# Fitting a nanobody to the helices of a Sel1 repeat protein

How does a binder cover a greasy patch without stranding the polar groups around it? This site on a Sel1 repeat family protein from Bacillota poses that problem. Its helices present leucine, isoleucine, methionine, alanine and glycine alongside amides and charged side chains, which need water or a hydrogen-bond partner.

Target sequence: MTKEQCKALETRAKSGDPVAEYDLGVAYQRGDGVKADLKRAVFWWKKSAEKGYGLAEYNLAIAYQRGLGTKQDQKRAVELYTSAAEKHFGPAEYNLGFCYLNGYGVERDPKRALYWWNSALAHGFRKAGEAIGQFAARLMQQEEERKEQSKKEQRS

Starting nanobody: QVQLVESGGGLVQAGGSLRLSCAASGITFINTFMGWYRQAPGKERELVAGIYMPNGATYYADSVKGRFTISRDNAKNTVYLQMNSLKPEDTAVYYCAARNLVTSSRQYWGQGTQVTVSS

Here is the predicted structure of the unmutated complex.
């Protein structure tokens, strides 16, 4: 991105255009036309997310989840993933599924994990199919391991 | 009553193919994953392939990727395992299994079908 393109982007972002606010946040994340600065990336994504722009909600959720350019806050990350997921954004639905599977920022709930991965797959995010398959395989294999352990304990 | 009935096993030469079928009855497929396990003599059962019945999401063990393909026919409540490029180490009893991923920890099992791959 040229200096002229970056200046035009800044002007649109300062005028409150949520797409430009998002794009400027990404520019600060990558150091594209500006010096890389994760705190500024988060600043611009917050402005875009406040206006309901799903891509900004998604990037901001990752930033909160991992503490990138902001203090880690898994509850806030889940709120943003949920908002983006309700707009049918497959990557947010996919990540929200893992939040429920592992209890990150929410109480662990594998039923809701499966719900969100099914939704992500229905919206064309193919990685969610792999998540469903791996979840199912682990569940079925854990049942076999539990049965084998119970047999060993009965022999003792 | 849940019943799983396997068919399609048999004797085949290495490099050959077989197609297994599992017809299911007495089970609702809303949240159901159906899979194929195999058990060789002296070994534990191993899940080799599975399919999530509502939307077709699949699982394959590394040992069968690219050689086995699982598919479903929801109208017939049936799953199929196409086994290509068979090797002697694929010799086992193959079991169909089914589990609701949400409501039940119980797995249902078929009686098994023998697959024998000769050198």
């Amino acid at each position: 991105m040229t200096k002229e393109q970056c200046k035009a982007l800044e002007t649109r972002a300062k005028s409150g255009d949520p797409v430009a606010e998002y794009d400027l946040g990404v520019a600060y994340q990558r150091g594209d036309g500006v010096k890389a600065d994760l705190k500024r990336a988060v600043f611009w994504w917050k402005k875009s997310a406040e206006k309901g722009y799903g891509l900004a909600e998604y990037n901001l959720a990752i930033a909160y989840q991992r503490g990138l350019g902001t203090k880690q806050d898994q509850k806030r990350a889940v709120e943003l993933y949920t908002s983006a997921a309700e707009k049918h954004f497959g990557p947010a639905e996919y990540n929200l599924g893992f939040c429920y599977l592992n209890g990150y920022g929410v109480e662990r709930d594998p039923k809701r994990a499966l719900y969100w991965w099914n939704s992500a797959l229905a919206h064309g995010f193919r990685k969610a199919g792999e998540a469903i398959g791996q979840f199912a395989a682990r569940l079925m294999q854990q049942e076999e391991e539990r049965k084998e352990q119970s047999k060993k304990e009965q022999r003792s | 009553q849940v019943q799983l009935v396997e068919s399609g096993g048999g004797l085949v030469q290495a490099g050959g193919s077989l197609r297994l079928s599992c017809a299911a009855s007495g089970i609702t497929f809303i949240n159901t994953f159906m899979g194929w396990y195999r058990q060789a003599p002296g070994k534990e059962r191993e899940l080799v392939a599975g399919i999530y019945m509502p939307n077709g999401a699949t699982y394959y063990a590394d040992s069968v990727k690219g050689r086995f393909t699982i598919s479903r026919d929801n109208a017939k409540n049936t799953v199929y395992l196409q086994m290509n490029s068979l090797k002697p180490e694929d010799t086992a009893v193959y079991y169909c299994a089914a589990r609701n991923l949400v409501t039940s920890s119980r797995q249902y099992w078929g009686q098994g079908t023998q697959v024998t791959v000769s050198s």

All structures and outcomes here come from computation, not from experiment. Numbering runs sequentially along each chain rather than by an antibody scheme, and residues belong to the nanobody unless marked as the target's. Each trial mutates the parent sequence, meaning the best design so far.

## Y59W and V102Q

Y59 in CDR2 lies against target G133, Q134 and A137, while V102 in CDR3 meets target K111. Do Y59W and V102Q increase binding, decrease it or leave it unchanged?

Predicted binding decreases sharply, and the variant cannot be placed reliably. Tryptophan may be too broad for the tyrosine's seat, though the polar glutamine could also be responsible. The parent sequence stays.

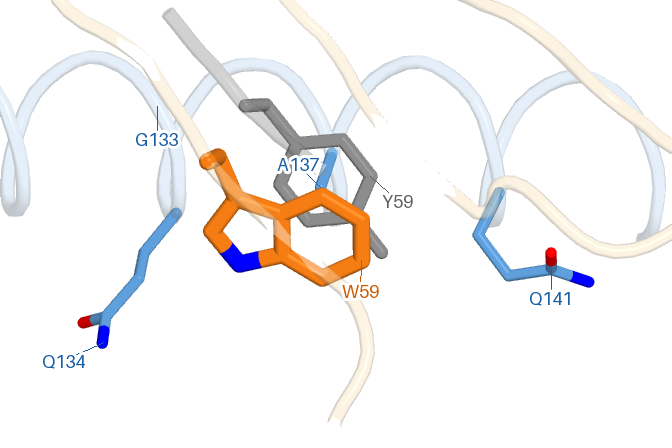
Y59W is shown near target G133, Q134 and A137, with the old side chain gray, the new one orange and target residues blue. Only one of the repeated predictions is pictured each time, with dashes for its possible hydrogen bonds; the text counts only contacts that most of the models share.

## Y59D and L101I

Y59D removes the ring from target G133, Q134 and A137, and L101I reshapes a CDR3 leucine touching target L114, F135 and A136. How is the thermodynamic favourability of binding affected?

It is computed to fall steeply, leaving the new contacts uncertain. Aspartate probably suits this largely nonpolar stretch poorly, and isoleucine, which branches nearer the backbone, may not fit where leucine does. Neither is kept.

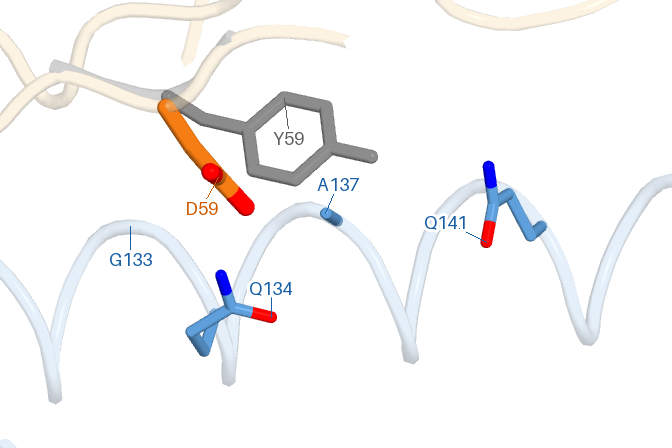
Y59D is laid onto the parent's pose beside target G133, Q134 and A137.

## F33N and Y59F

F33 in CDR1 covers target A136 and M140, along the helix from Y59's contact with target A137. Is there any binding benefit from F33N with Y59F?

None: the pair is a predicted liability and is dropped. No dependable arrangement emerges. Losing a ring beside the methionine plausibly costs hydrophobic contact, but the missing tyrosine hydroxyl may matter too.

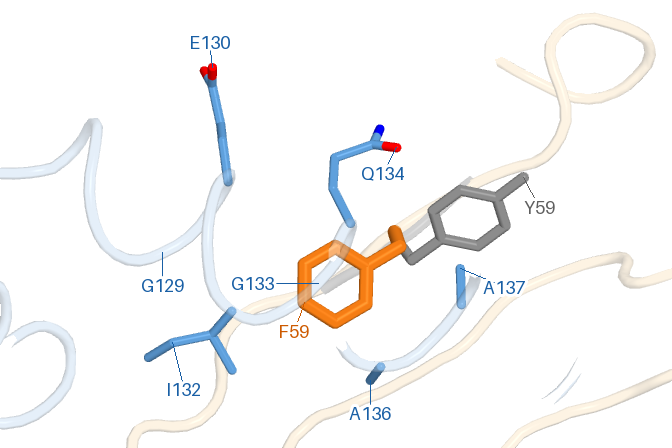
Y59F is overlaid on the parent's pose near target G133, Q134, A136 and A137.

## N55D and V102I

N55 in CDR2 hydrogen-bonds to target N118 and touches target L121, while V102 rests against target K111. Would one expect the N55D and V102I variant to bind less well than the parent sequence?

Yes, much weaker binding is expected, with no trustworthy geometry. Aspartate adds a charge near a leucine and cannot donate a side-chain hydrogen bond, while isoleucine adds bulk. Either might be the cause, and both are discarded.

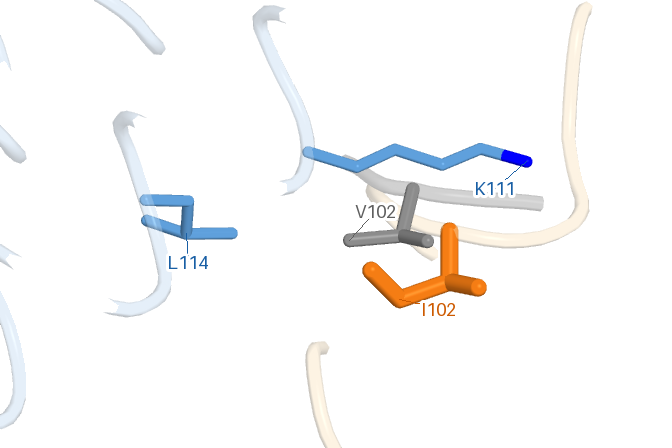
V102I is superimposed on the parent's pose beside target K111 and L114.

## Y52F and T58V

In CDR2, Y52 hydrogen-bonds to target N118 and contacts target I132, while T58 grazes target G129 and G133. Is binding raised, lowered or unchanged by Y52F and T58V?

It is predicted to be lowered, so the parent sequence stands. The variant's contacts are unresolved. Each mutation removes a hydroxyl while roughly preserving shape, which suggests that at least one of those polar groups is useful here.

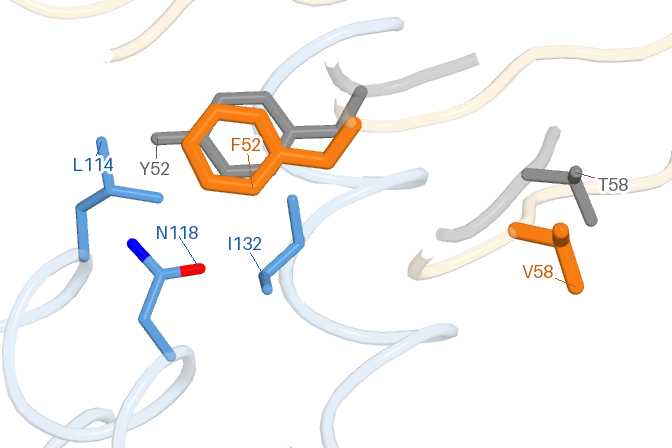
The Y52F and T58V variant is shown with target L114, N118 and I132.

## I30S and Q107Y

I30 in CDR1 has no lasting contact with the target, whereas Q107 in CDR3 lies against target M140 and E143. What do I30S and Q107Y do to the favourability of binding?

It drops a long way in the prediction, and the nanobody's position becomes uncertain. Tyrosine may crowd the helix, although I30S could act indirectly through loop shape. Both are left behind.

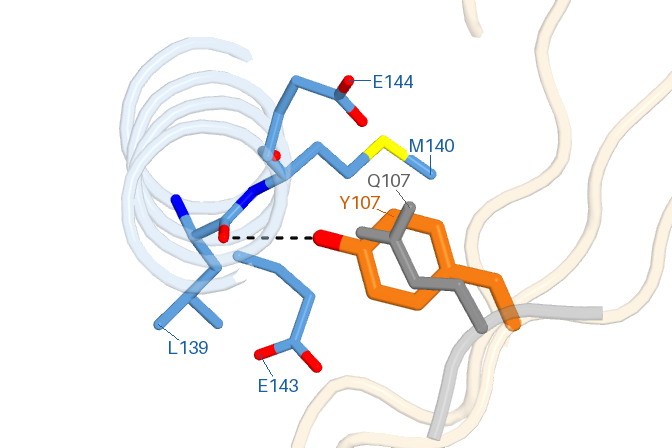
Q107Y appears beside target L139, M140, E143 and E144.

## S105G and Q107N

S105 in CDR3 only brushes target E143, while Q107 touches both that glutamate and target M140. Does binding gain anything from S105G with Q107N?

Yes, a benefit is predicted, and this variant becomes the parent sequence. N107 keeps the glutamine's contacts and adds hydrogen bonds to target E144 and the backbone of target M140, while G105 stays marginal. The shorter amide seems better placed for these partners, though glycine's flexibility may contribute.

Elsewhere, framework W109 gains a hydrogen bond to target E144, F33 reaches target G133, and L101 reaches target L139. Framework Y37 loses its hydrogen bond to the target M140 backbone, and N55 and A57 ease away from target L121 and I132, respectively.

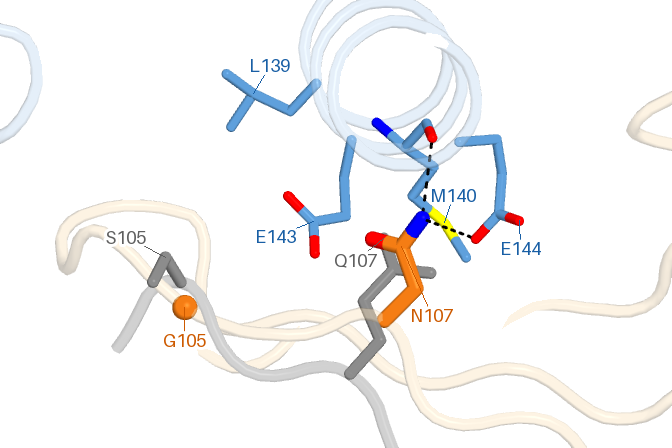
Q107N and S105G are shown with target M140, E143 and E144.

## F29L and P54K

Neither F29 in CDR1 nor P54 in CDR2 touches the target consistently. Should one anticipate weaker binding from F29L with P54K?

No, better binding is anticipated, and both mutations join the parent sequence. L29 still lacks a regular target partner, and K54 just skims target N118. N55 regains target L121, V102 trades packing against target K111 for a backbone hydrogen bond to it, and L101 loses target F135 and L139. The direct contacts explain little; replacing proline may let CDR2 settle differently.

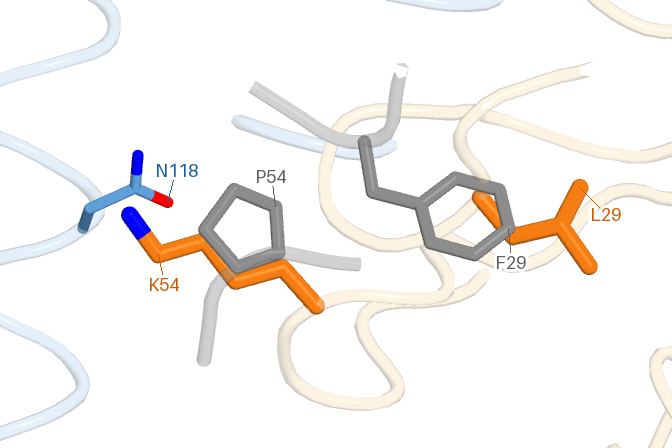
The P54K and F29L variant is drawn with target N118.

## K54G and A57P

K54 lightly touches target N118, and A57 in CDR2 sits against target G129 and I132. With K54G and A57P, is binding stronger, weaker or the same?

It is modelled as weaker, and neither mutation is retained. G54 has no persistent contact, while P57 keeps alanine's partners and adds target L121. Glycine loosens a backbone and proline restricts it, so altered loop geometry may outweigh the added contact.

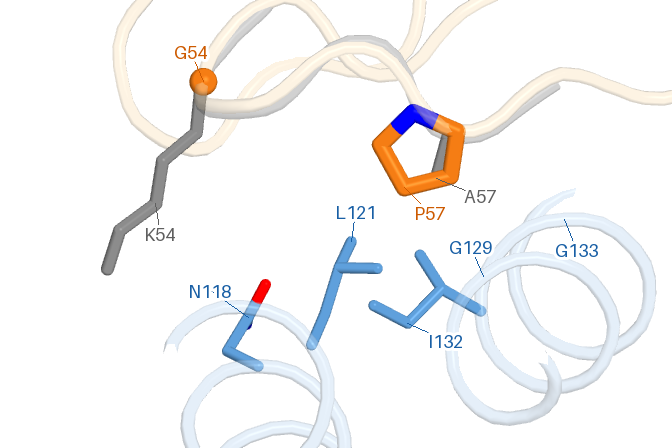
A57P and K54G appear with target N118, L121, G129 and I132.

## N55S and T58L

N55 hydrogen-bonds to target N118 and leans on target L121, while T58 hardly reaches target G129. How does the favourability of binding respond to N55S and T58L?

It is computed to go down, so the parent sequence is unchanged. S55 preserves the hydrogen bond but loses target L121, and L58 remains peripheral. Asparagine's extra reach may matter, and the leucine adds hydrophobic surface with little to cover it.

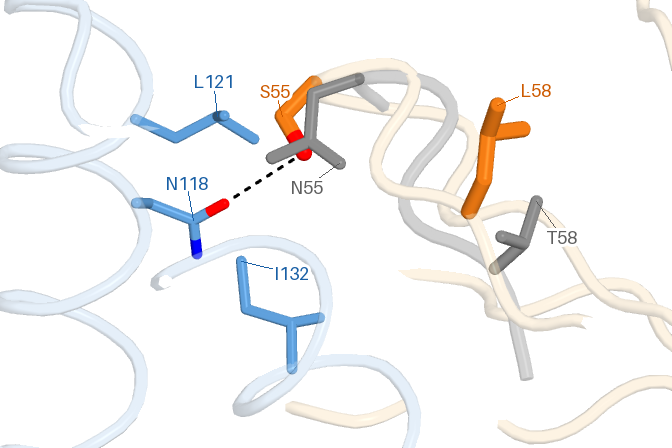
N55S and T58L are shown with target N118, L121 and I132.

## R99N and N107T

R99 in CDR3 lies along target L139 and M140, while N107 hydrogen-bonds to the target's E144 and M140 backbone. Is any binding advantage offered by R99N with N107T?

None: they are a large predicted liability and are dropped. With no credible placement, the cause is uncertain. Threonine may fail to reproduce the amide's hydrogen bonds, and asparagine at 99 may be too short to cover the nonpolar pair.

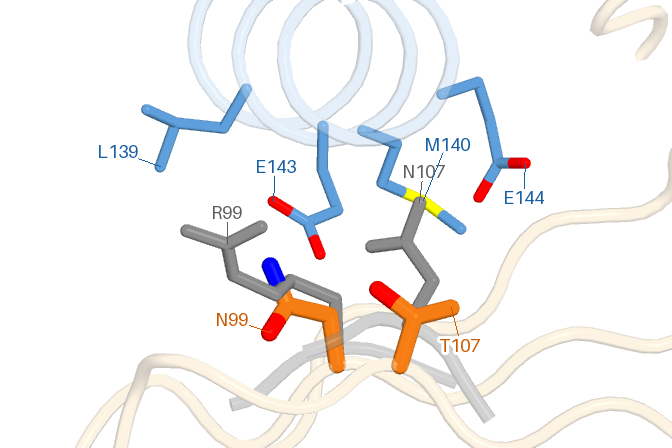
N107T and R99N are laid onto the parent's pose near target L139, M140, E143 and E144.

## R99Q and G105S

R99 contacts target L139 and M140, and G105 has no stable partner on the target. Would R99Q with G105S be expected to bind less well than the parent sequence?

No, it is expected to bind better, and it becomes the new parent sequence. Q99 holds both contacts, and the restored S105 grazes target E143. F33 gains target A137, framework L47 gains target Q141, and A97 in CDR3 gains target M140.

Glutamine may offer enough length without bringing a charge against nonpolar side chains, although its effect is not isolated. Serine's return suggests that glycine at 105 is not essential.

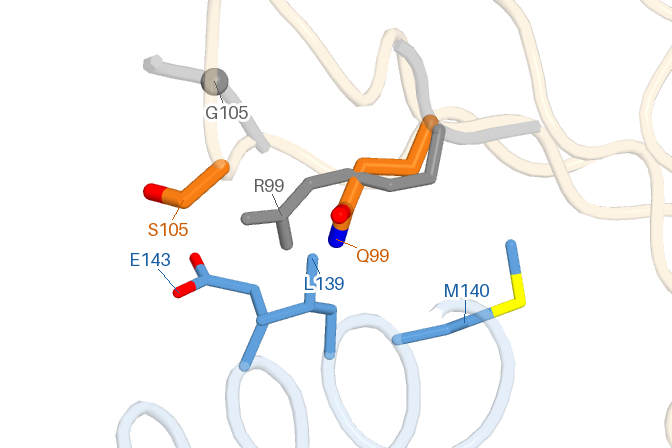
R99Q and G105S are drawn with target L139, M140 and E143.

## A57W and L101T

A57 fits against target G129 and I132, and L101 now touches target L114 and A136. Do A57W and L101T strengthen binding, weaken it or make no difference?

They weaken it greatly in the prediction, leaving no clear binding mode. Tryptophan probably overfills a close approach to the helix, while threonine offers less hydrophobic surface than leucine. Neither carries forward.

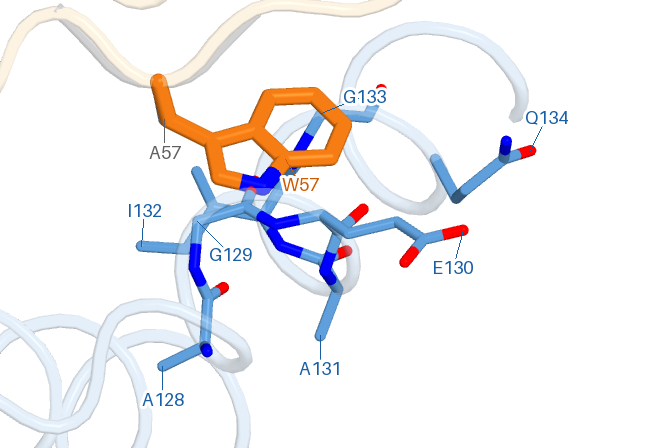
A57W is overlaid on the parent's pose near target G129, I132 and G133.

## L101R and V102K

L101 spans target L114 and A136, and V102 makes a backbone hydrogen bond with target K111. Which way do L101R and V102K move the favourability of binding?

It is predicted to move far down, and the parent sequence holds. The new contacts cannot be assigned, but arginine would probably bring a charge onto a nonpolar patch, and lysine could repel target K111.

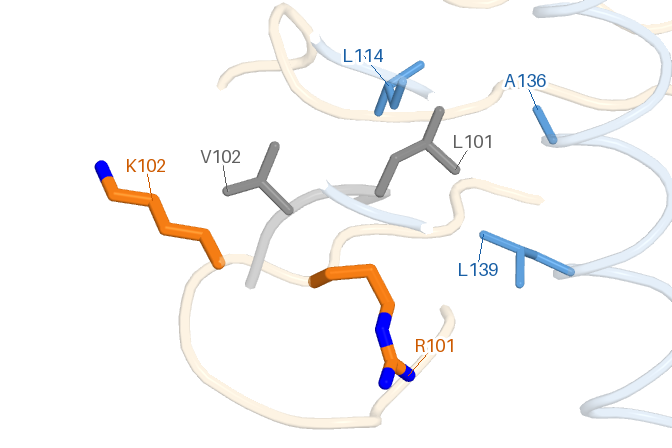
L101R and V102K are superimposed on the parent's pose beside target L114, A136 and L139.

## G35R and Y59N

G35 in CDR1 makes glancing contact with target M140, and Y59 covers target G133, Q134 and A137. Does binding benefit from G35R with Y59N?

No, the computed penalty is large, and both are rejected. The complex has no well-defined arrangement. Arginine may lack room where glycine sits, and asparagine probably cannot replace the ring's broad face.

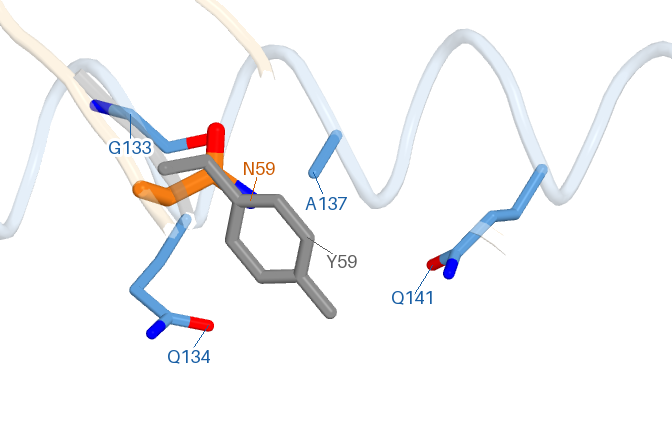
Y59N is set onto the parent's pose beside target G133, Q134 and A137.

## Y52S and N107I

Y52 now rests against target L114 and I132, while N107 engages target M140, E143 and E144. Would one anticipate poorer binding with Y52S and N107I?

Yes, far poorer binding is anticipated, with no reliable picture of the interface. Serine gives up the aromatic surface, and isoleucine's side chain cannot hydrogen-bond, so either loss could be responsible. The parent sequence stays.

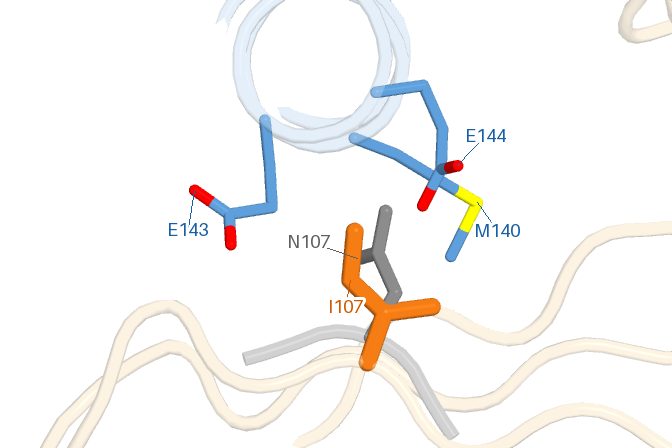
N107I is laid onto the parent's pose near target M140, E143 and E144.

## A57S and N107W

A57 touches target G129 and I132, and N107 hydrogen-bonds to the target's M140 backbone and E144. Is binding increased, decreased or unchanged by A57S with N107W?

Predicted binding is greatly decreased, and neither mutation is kept. The variant's placement is doubtful. Tryptophan may be too large for the small amide's position, and serine may put a hydroxyl where a plain methyl fits better.

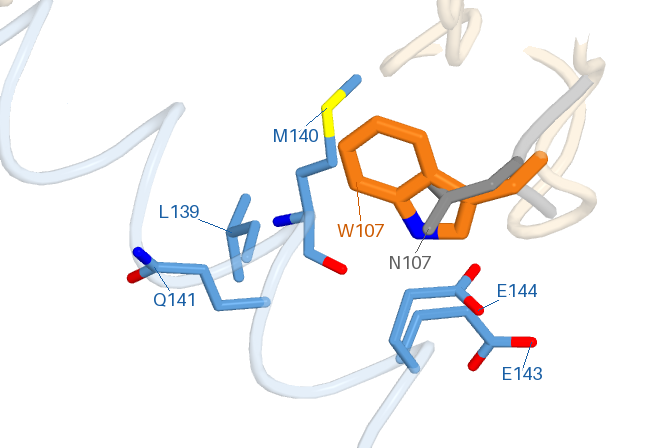
N107W is overlaid on the parent's pose beside target M140, Q141, E143 and E144.

## What does this target want from a binder?

The best design overall comes from the R99Q and G105S trial. It differs from the start by F29L, P54K, R99Q and Q107N, and is predicted to bind far better, through a confidently modelled interface.

Final nanobody: QVQLVESGGGLVQAGGSLRLSCAASGITLINTFMGWYRQAPGKERELVAGIYMKNGATYYADSVKGRFTISRDNAKNTVYLQMNSLKPEDTAVYYCAAQNLVTSSRNYWGQGTQVTVSS

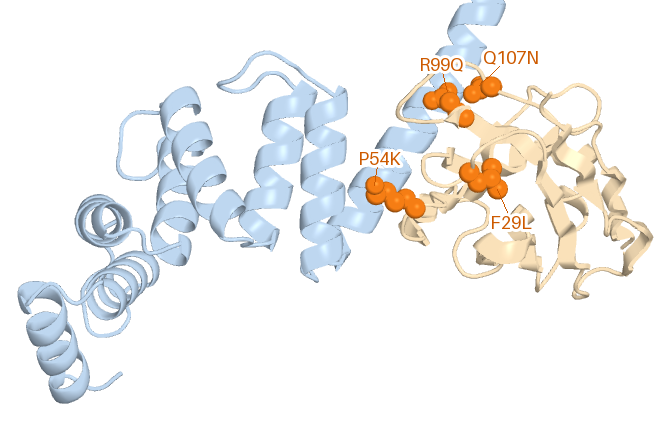
The final complex shows the target in pale blue and the nanobody in pale orange, with side chains that differ from the start as orange spheres.

Because mutations come in pairs, preferences at single positions remain inferences. The predictions favour surrounding target M140 with uncharged side chains: F33, Y37, A97, Q99 and N107. Amide length appears to matter, with glutamine preferred at 99 and asparagine at 107, where it joins W109 in hydrogen-bonding to target E144.

Across the rest of the site, they favour tyrosines at 52 and 59 against the helices, a small alanine at 57, and leucine at 101 on target L114 and A136. Framework L47 covers target A137 and Q141. A neutral amide at 55 serves both target N118 and L121, with K54 alongside, and valine remains the choice at 102 beside target K111.

The predictions argue against bulk at 35, 57 or 107, charge at 55, 101 or 102, and removing the rings at 33, 52 or 59. Even conservative swaps, such as tyrosine to phenylalanine or leucine to isoleucine, appear only in variants predicted to bind less well, so shape and hydrogen-bonding groups seem to matter along with hydrophobicity.